The target was a MerR family transcriptional regulator from Nocardia.

Target sequence: MDDDMLFTIGALAERTGLTVKTIRFYSDKGIVPPTAHSPTGYRLYDADAAARLELVRTLRELGIGLSTVARCWRTRPL

Starting nanobody (binder), numbered sequentially along the chain: QVQLQESGGGLVQAGGSLRLSCAASGNIFRNNAAGWYRQAPGKERELVAGITSGGSTKYADSVKGRFTISRDNAKNTVYLQMNSLKPEDTAVYYCAVVRPVGGDPGVYYIYWGQGTQVTVSS

Predicted structure:
């Protein structure tokens, strides 16, 4: 079974409670890049990306800096 | 089951042309957006060209004016005409189609072909 369900930024914002602006910011910083682009060019994210966004939010609420979050991530992918 | 099969790749001199084809086992392209993507070694897969079910097209800036995407619904096939090829166009080219998940706005399945190699020599 292919876990290839992909979410637009809008659908992801609704499911995570994050704003569209926040999700775009994390994508632009490379913290949670999009999984793919649609044929019309908009960003798509899988469930793993959604989970990463939830984790980033939690770490940030605990006061952990964004550069530290990014380093943790890049060396230990989920 | 959606099955996509790319063909038309190969080795070509800079300035040359190739036509890629993506054949589907059914009429998936009639109602769904499709696209061509490419991935060079060590790089992320990037959208090259897309076409909506209504026929509207979109292109990456790096290929505008050189590449043309088209669809033939009777043959269940999407094409990529590649002209004025450059060495930087060297990549594996993938066909894809997106299908919306019914009842879930903003949620899609994406289906990929196996890829076809395009190599442009200088």
């Amino acid at each position: 079974m292919d876990d290839d369900m992909l979410f637009t930024i809008g659908a992801l914002a609704e499911r995570t409670g994050l704003t569209v602006k926040t999700i775009r910011f994390y994508s632009d910083k490379g913290i949670v890049p999009p999984t793919a682009h649609s044929p019309t060019g908009y960003r798509l994210y899988d469930a793993d990306a959604a989970a990463r966004l939830e984790l980033v939010r939690t770490l940030r609420e605990l006061g952990i800096g964004l550069s530290t979050v990014a380093r943790c991530w890049r060396t230990r992918p989920l | 089951q959606v099955q996509l099969q790319e063909s038309g790749g190969g080795l070509v001199q800079a300035g040359g042309s190739l036509r890629l084809s993506c054949a589907a086992s059914g009429n998936i392209f009639r109602n769904n957006a499709a696209g061509w993507y490419r991935q060079a070694p060590g790089k992320e897969r990037e959208l090259v060209a897309g076409i909506t079910s209504g026929g509207s097209t979109k292109y990456a800036d790096s290929v505008k004016g050189r590449f043309t995407i088209s669809r033939d619904n009777a043959k269940n096939t999407v094409y990529l005409q590649m002209n004025s090829l450059k060495p930087e166009d060297t990549a594996v080219y993938y066909c894809a189609v997106v299908r919306p998940v019914g009842g879930d706005p903003g949620v899609y399945y994406i289906y990929w072909g196996q890829g076809t190699q395009v190599t442009v020599s200088s």

All structures and binding outcomes described here were computed, and none was measured in an assay.

The first variant, A34L+G50V+T52S+Y108G, altered the starting design. Binder Ala34 (CDR1) and Gly50 (CDR2) had grazed target Pro39, and Thr52 (CDR2) target Thr40. Binder Tyr108 (CDR3) had paired backbones with target Leu6, packed against Thr8 and Tyr42, and hydrogen-bonded to Tyr42. The variant was predicted to underperform the starting design by a wide margin. No reliable complex emerged; losing the aromatic ring may have mattered, but the edits could not be separated.

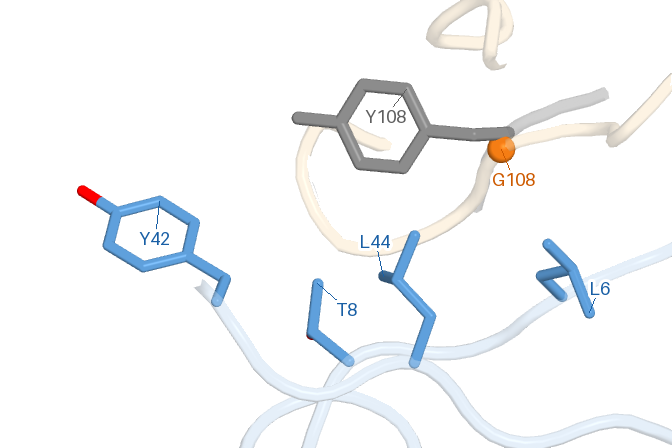
Y108G beside target Leu6, Thr8, Tyr42 and Leu44, with the old side chain in gray, the new in orange and target residues in blue. The close-ups each come from a single predicted structure, whose polar contacts are dashed; the text counts only contacts that most of the models share.

Y108F removed only the hydroxyl of that same binder tyrosine, the partner of target Leu6, Thr8 and Tyr42. It would seem that this left predicted affinity lower. Binder Phe108 retained the Leu6 and Thr8 contacts but lost both the hydrogen bond and the packing with Tyr42, suggesting that the hydroxyl had helped seat the ring.

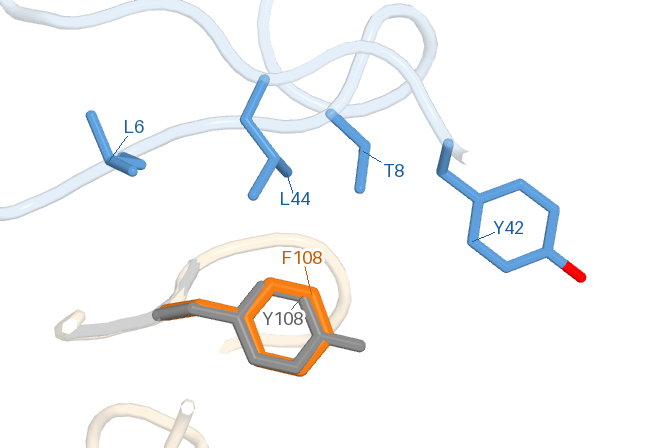
Y108F with target Leu6, Thr8, Tyr42 and Leu44.

T52S+V98L changed binder Thr52, at the edge of target Thr40, and binder Val98 (CDR3), which rested on target Pro39. The likely effect was stronger modelled binding, and the variant became the running best. Binder Ser52 remained peripheral, whereas Leu98 reached target Leu44 as well as Pro39. The added hydrophobic packing was a plausible cause, although neither edit was tested alone.

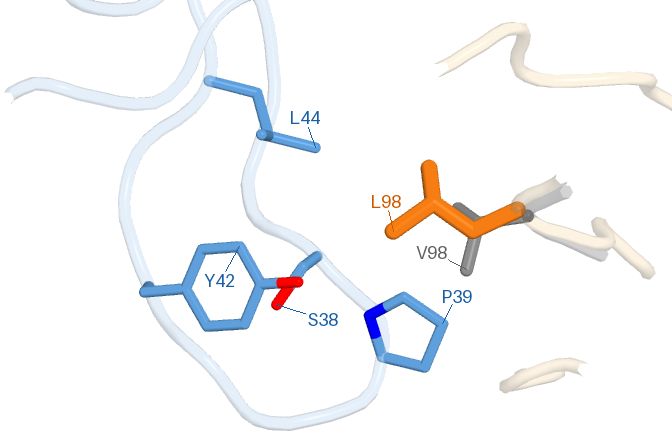
V98L among target Ser38, Pro39, Tyr42 and Leu44.

I110R replaced binder Ile110 (CDR3), which in this design packed against target Leu6 and shared a backbone hydrogen bond with Asp4. The binder with I110R was predicted to underperform the running best. Arg110 kept both contacts and formed a salt bridge with target Asp4, while binder Leu98 gained contact with target Ser38. These gains did not explain the decline; possibly a charge was poorly suited to the nonpolar surface of Leu6.

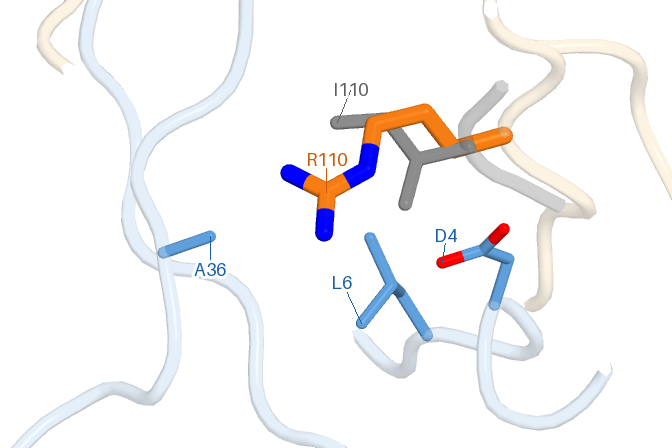
I110R near target Asp4, Leu6 and Ala36.

V101I lengthened binder Val101 (CDR3), which had only brushed target Met5. It would seem that the edit left predicted affinity about where it was, and it was not retained. Ile101 did pack against the methionine, but this small extra contact apparently counted for little.

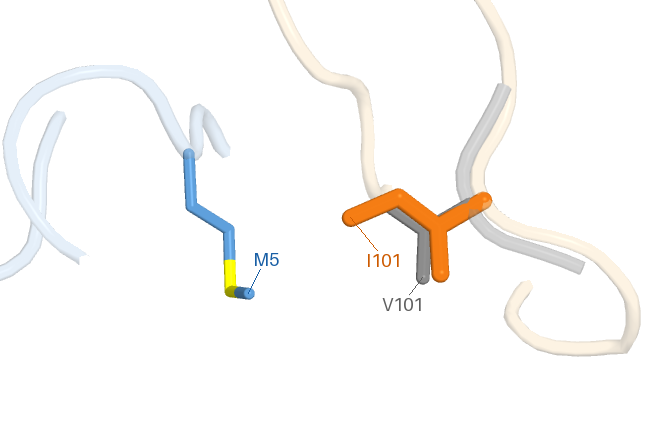
V101I next to target Met5.

A33E replaced binder Ala33 (CDR1), whose methyl group lay against target Pro39. The likely effect was that modelled binding got stronger, and the edit was carried forward. Glu33 hydrogen-bonded to target Ser38, Thr40 and Tyr42 and to the Thr40 backbone, and packed against Pro39, Thr40 and Tyr42. A carboxylate is a good acceptor for such a cluster of hydroxyls and a backbone amide, which probably outweighed the loss of contact between binder Lys58 and target Gly41.

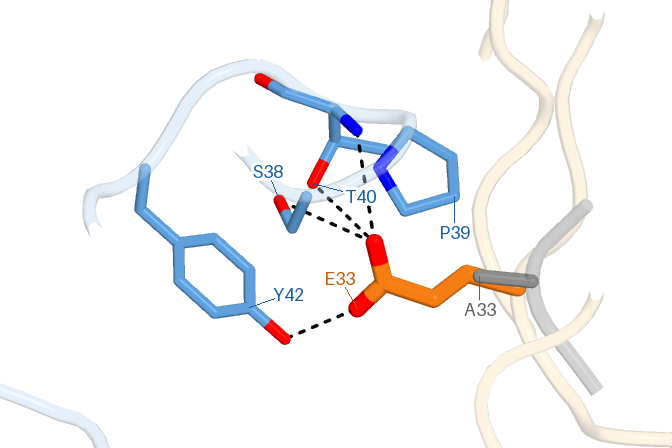
A33E with target Ser38, Pro39, Thr40 and Tyr42.

In G35V+S52T+Y108R+I110L, binder Gly35 (CDR1) and Ser52 had lightly touched target Pro39 and Thr40, respectively. Binder Tyr108 had engaged target Leu6 and Thr8, though no longer Tyr42, and binder Ile110 had packed against Leu6. The variant was predicted to fall far short of the running best. Its placement on the target was uncertain, leaving crowding at position 35 and loss of the tyrosine as conjectures only.

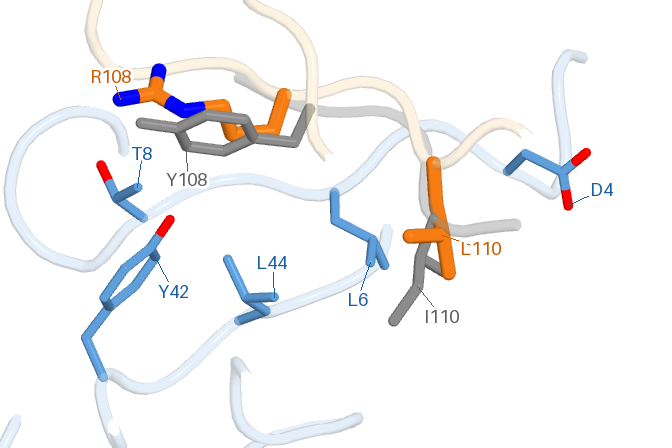
Y108R and I110L with target Asp4, Leu6, Thr8, Tyr42 and Leu44.

G50A+I51L+K58F+Y109N combined changes in CDR2 and CDR3. Binder Gly50 had skimmed target Pro39, Ile51 had skimmed target Thr40, and Lys58 had packed against that threonine. Binder Tyr109 had hydrogen-bonded to target Asp2 and lain against Asp2, Asp4 and Met5. It would seem that these edits left predicted affinity much lower. With no dependable model of the complex, the loss could not be traced to any one of them.

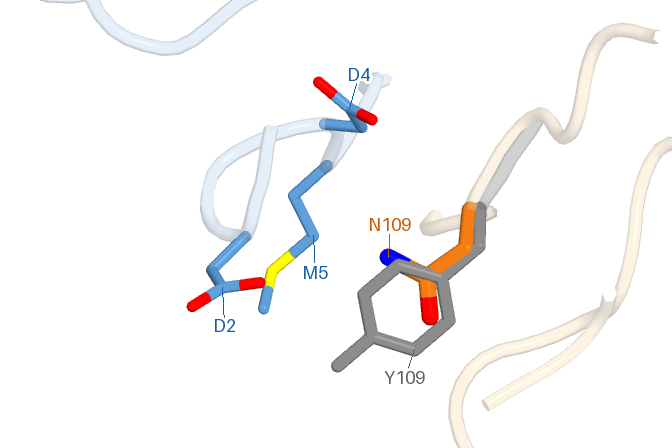
Y109N beside target Asp2, Asp4 and Met5.

E33R+P105A+Y109W+I110R altered binder Glu33, with its hydrogen bonds to target Ser38, Thr40 and Tyr42, and three CDR3 residues: Pro105 near target Ala11, Tyr109 on target Asp2, Asp4 and Met5, and Ile110 on target Leu6. The likely effect was much weaker modelled binding. Binder Arg33 merely packed against target Ser38 and Pro39, and Ala105 stayed marginal. Binder Trp109 exchanged target Asp2 for Asp3, and Arg110 again formed a salt bridge with target Asp4. Binder Arg45, Leu98 and Tyr111 also gained contacts with target Met1, Ser38 and Asp3, respectively. These additions apparently could not offset the lost glutamate network, though I110R had also been unfavorable alone.

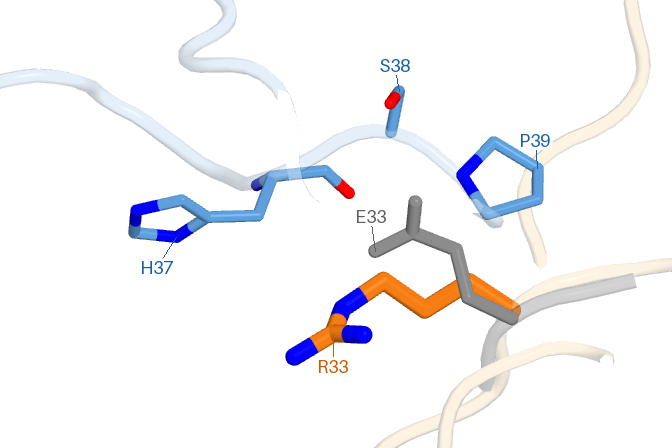
E33R with target His37, Ser38 and Pro39, the old binder superimposed on the new pose.

G35L+S52N+L98V+Y108G changed binder Gly35 and Ser52, on the fringes of target Pro39 and Thr40; binder Leu98, which bridged target Pro39 and Leu44; and binder Tyr108, the partner of target Leu6 and Thr8. This binder was predicted to underperform the running best severely. No trustworthy pose was obtained. Shrinking both CDR3 side chains may have stripped away packing, and the bulk at position 35 may also have interfered.

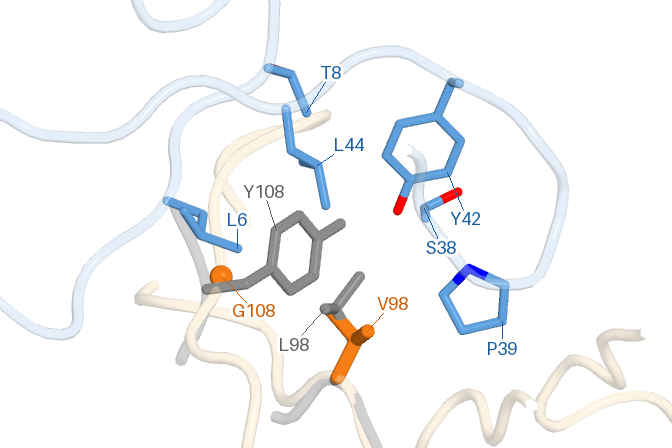
Y108G and L98V with target Leu6, Thr8, Pro39 and Leu44, the variant superimposed on the earlier design's pose.

In A34S+K58N+D104L+I110M, binder Ala34 had grazed target Pro39, Lys58 had packed against target Thr40, Asp104 (CDR3) had lacked a consistent partner, and Ile110 had rested on target Leu6. It would seem that the combination left predicted affinity higher, and it became the running best. Binder Asn58 kept the Thr40 contact and added a hydrogen bond to the backbone of target Pro39, while Met110 preserved nonpolar packing on Leu6. Binder Ser34 and Leu104 made only glancing contact with target Pro39 and Met5. The new hydrogen bond and the removal of a negative charge near the target's acidic N terminus were both possible contributors, but neither was isolated.

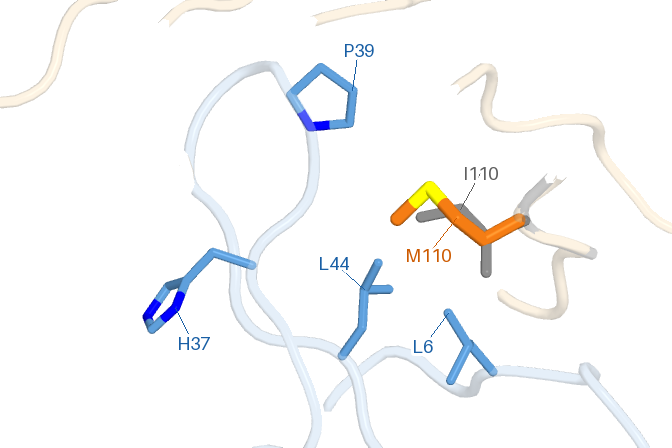
I110M among target Leu6, His37, Pro39 and Leu44.

G50E+L104I changed binder Gly50 and Leu104, which had only brushed target Pro39 and Met5, respectively. The likely effect was a large weakening of modelled binding, and the binder could not be placed with confidence. Since leucine to isoleucine is a conservative exchange, the likelier cause was a long, charged side chain where glycine had left room for the target's proline.

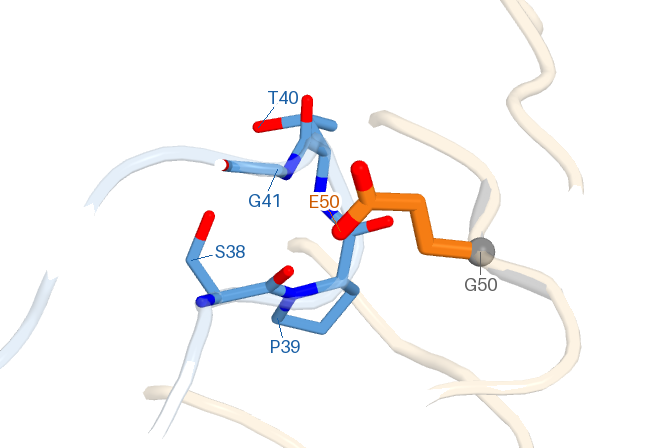
G50E with target Ser38, Pro39, Thr40 and Gly41, the variant superimposed on the earlier design's pose.

E33D+G50P+N58S+Y109V altered binder Glu33, Gly50 and Asn58, which all faced the target segment from Ser38 to Tyr42, and binder Tyr109, now lying on target Asp4 and Met5. The variant was predicted to bind far more weakly than the running best. Binder Asp33 packed against target Pro39 and Thr40 but made none of the glutamate's hydrogen bonds, probably because it was too short. Binder Pro50 gained packing on Pro39, but Ser58 lost steady contact and Val109 scarcely reached the tyrosine's former partners, so the loss may have had several sources.

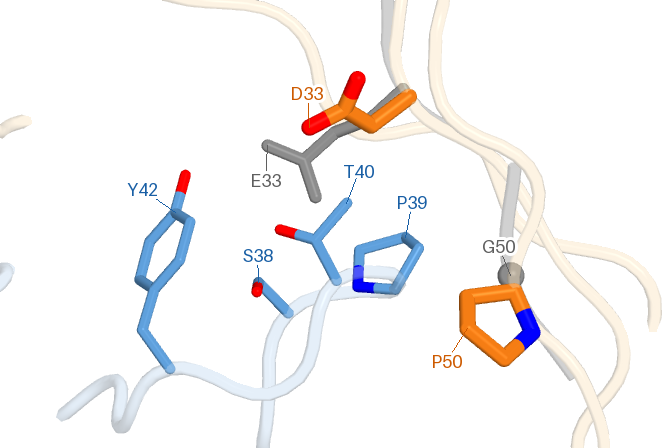
E33D and G50P with target Ser38, Pro39, Thr40 and Tyr42.

E33V changed only binder Glu33, the hydrogen-bonding partner of target Ser38, Thr40 and Tyr42. It would seem that this left predicted affinity lower. Val33 still packed against target Pro39 and Thr40 but lost the hydrogen bonds and all contact with Tyr42, implying that nonpolar packing could not replace the carboxylate.

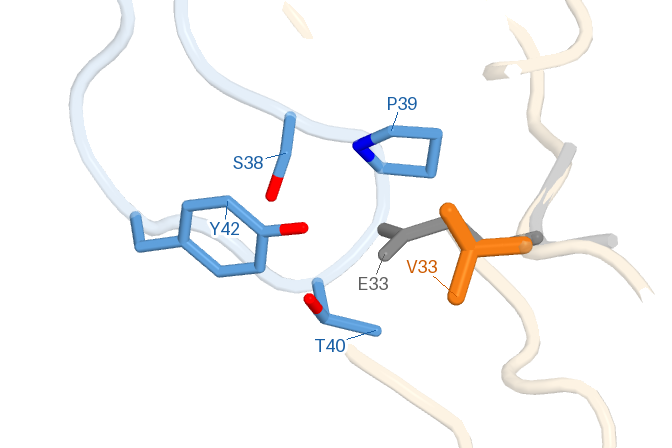
E33V with target Ser38, Pro39, Thr40 and Tyr42.

E33Y+G50A+L98F+P105L again replaced that glutamate, together with binder Gly50 beside target Pro39, Leu98 on target Pro39 and Leu44, and Pro105 at the margin of target Ala11. The likely effect was that modelled binding got much weaker. No credible arrangement was found. Enlarging several side chains around the same proline may have overfilled the site while also removing the carboxylate.

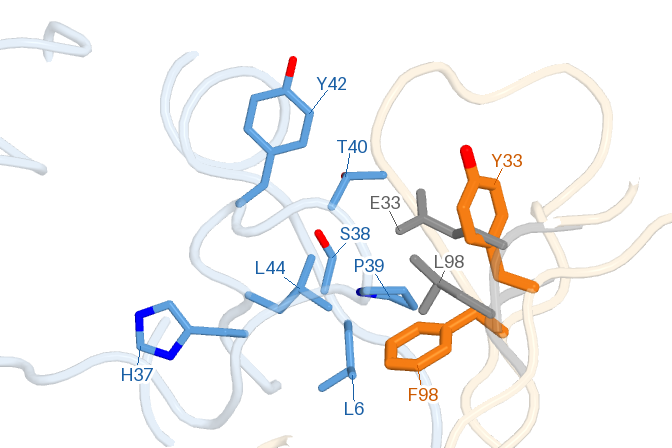
E33Y and L98F with target Ser38, Pro39, Thr40, Tyr42 and Leu44.

In S34M+S52T+N58L+Y108I, binder Ser34 and Ser52 had bordered target Pro39 and Thr40. Binder Asn58 had bonded to the Pro39 backbone and touched Thr40, and Tyr108 had engaged target Leu6 and Thr8. This binder was predicted to trail the running best by a large margin. Met34 and Thr52 stayed peripheral, and Leu58 kept only the packing. Ile108 retained the backbone pairing but packed against target Leu6 and Leu44 instead of Thr8. Binder Leu98 shifted from target Leu44 to Ser38, and Glu33 lost its bond to target Ser38 and its packing on Tyr42, suggesting a disturbance that spread across the interface.

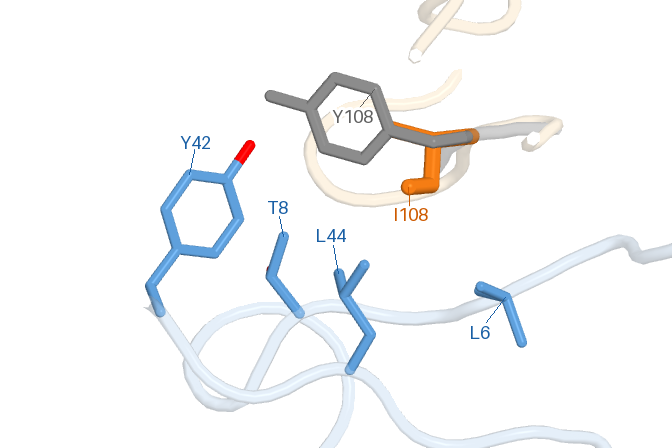
Y108I with target Leu6, Thr8, Tyr42 and Leu44.

E33W+Y109V replaced binder Glu33, bonded to target Ser38, Thr40 and Tyr42, and binder Tyr109, which covered target Asp4 and Met5. It would seem that the pair left predicted affinity far lower. Binder Trp33 lay against target His37 and Pro39 without hydrogen bonds, Val109 made only faint contact, and Asn58 no longer packed against target Thr40. The indole was probably too large for the glutamate's place, although the shorter side chain at 109 may have contributed.

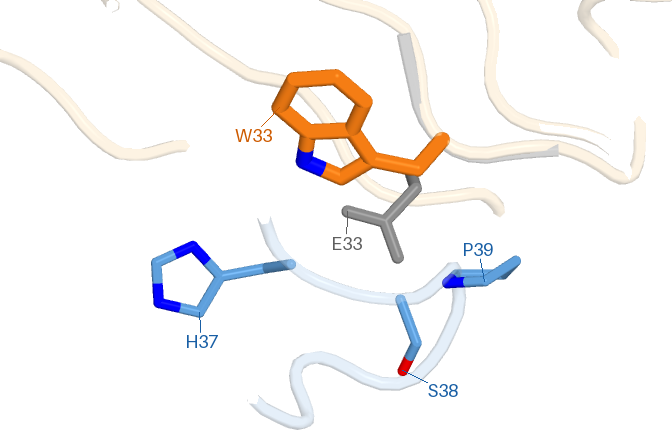
E33W with target His37, Ser38 and Pro39, the old binder superimposed on the new pose.

V101I+Y109R changed binder Val101, just touching target Met5, and binder Tyr109, packed against target Asp4 and Met5. The likely effect was that modelled binding got neither stronger nor weaker, and the edits were not kept. Binder Ile101 packed against Met5, while Arg109 gave up that contact and formed a salt bridge with Asp4. The gains and the loss may have roughly cancelled.

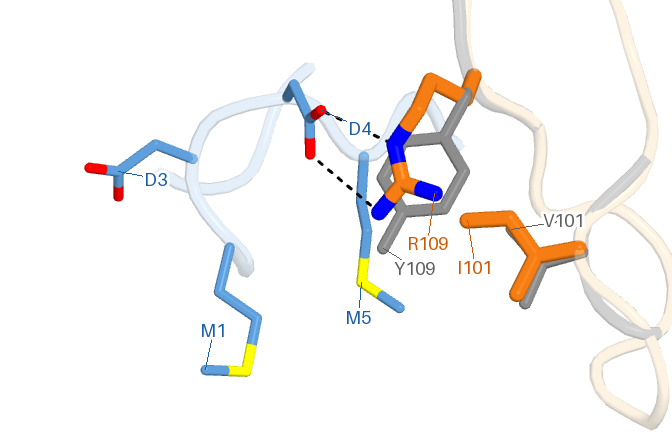
Y109R and V101I with target Met1, Asp3, Asp4 and Met5.

The best design overall carried A33E+A34S+T52S+K58N+V98L+D104L+I110M. It was predicted to bind far better than the starting nanobody, with a confidently modelled interface.

Final sequence: QVQLQESGGGLVQAGGSLRLSCAASGNIFRNNESGWYRQAPGKERELVAGISSGGSTNYADSVKGRFTISRDNAKNTVYLQMNSLKPEDTAVYYCAVLRPVGGLPGVYYMYWGQGTQVTVSS

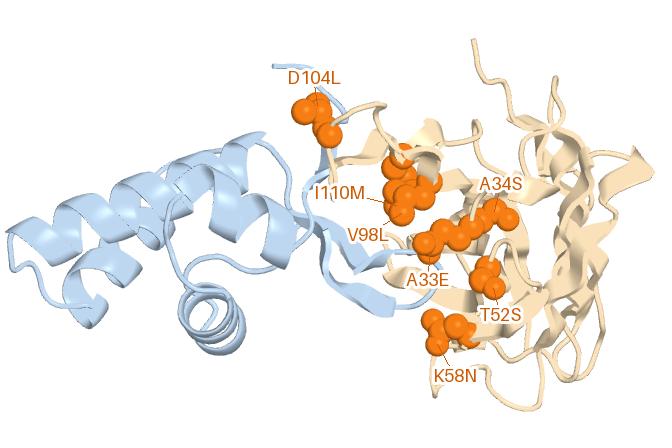
The final complex, with the target in pale blue, the binder in pale orange and side chains that differ from the start as orange spheres.

The predictions favored a binder that held two parts of this target. At the segment from target His37 to Leu44, the clearest preference was for glutamate at binder position 33, long enough to accept hydrogen bonds from target Ser38, Thr40 and Tyr42. Binder Leu98 and framework Leu47 supplied aliphatic packing on target Pro39, with Leu98 extending to Leu44. Binder Asn58 and framework Tyr37 offered hydrogen bonds to the target backbone at Pro39 and His37. Of these residues, only Glu33 was supported by single edits.

Along the target's N-terminal strand, the models favored CDR3 backbone pairing, from binder Gly106 to target Thr8 and from binder Tyr108 to target Leu6. They preferred tyrosine at 108 even over phenylalanine, and retained nonpolar side chains at binder 107 and 110 against target Met5, Phe7 and Leu6. Position 109 accommodated tyrosine or, alongside V101I, arginine.

The predictions argued against replacing binder Glu33 or Tyr108 and against arginine at 110. Side chains at binder Gly35 or Gly50 appeared only in variants with much weaker predicted binding, though always alongside other edits. Salt bridges to target Asp4 and extra packing on target Met5 from position 101 brought no predicted gain.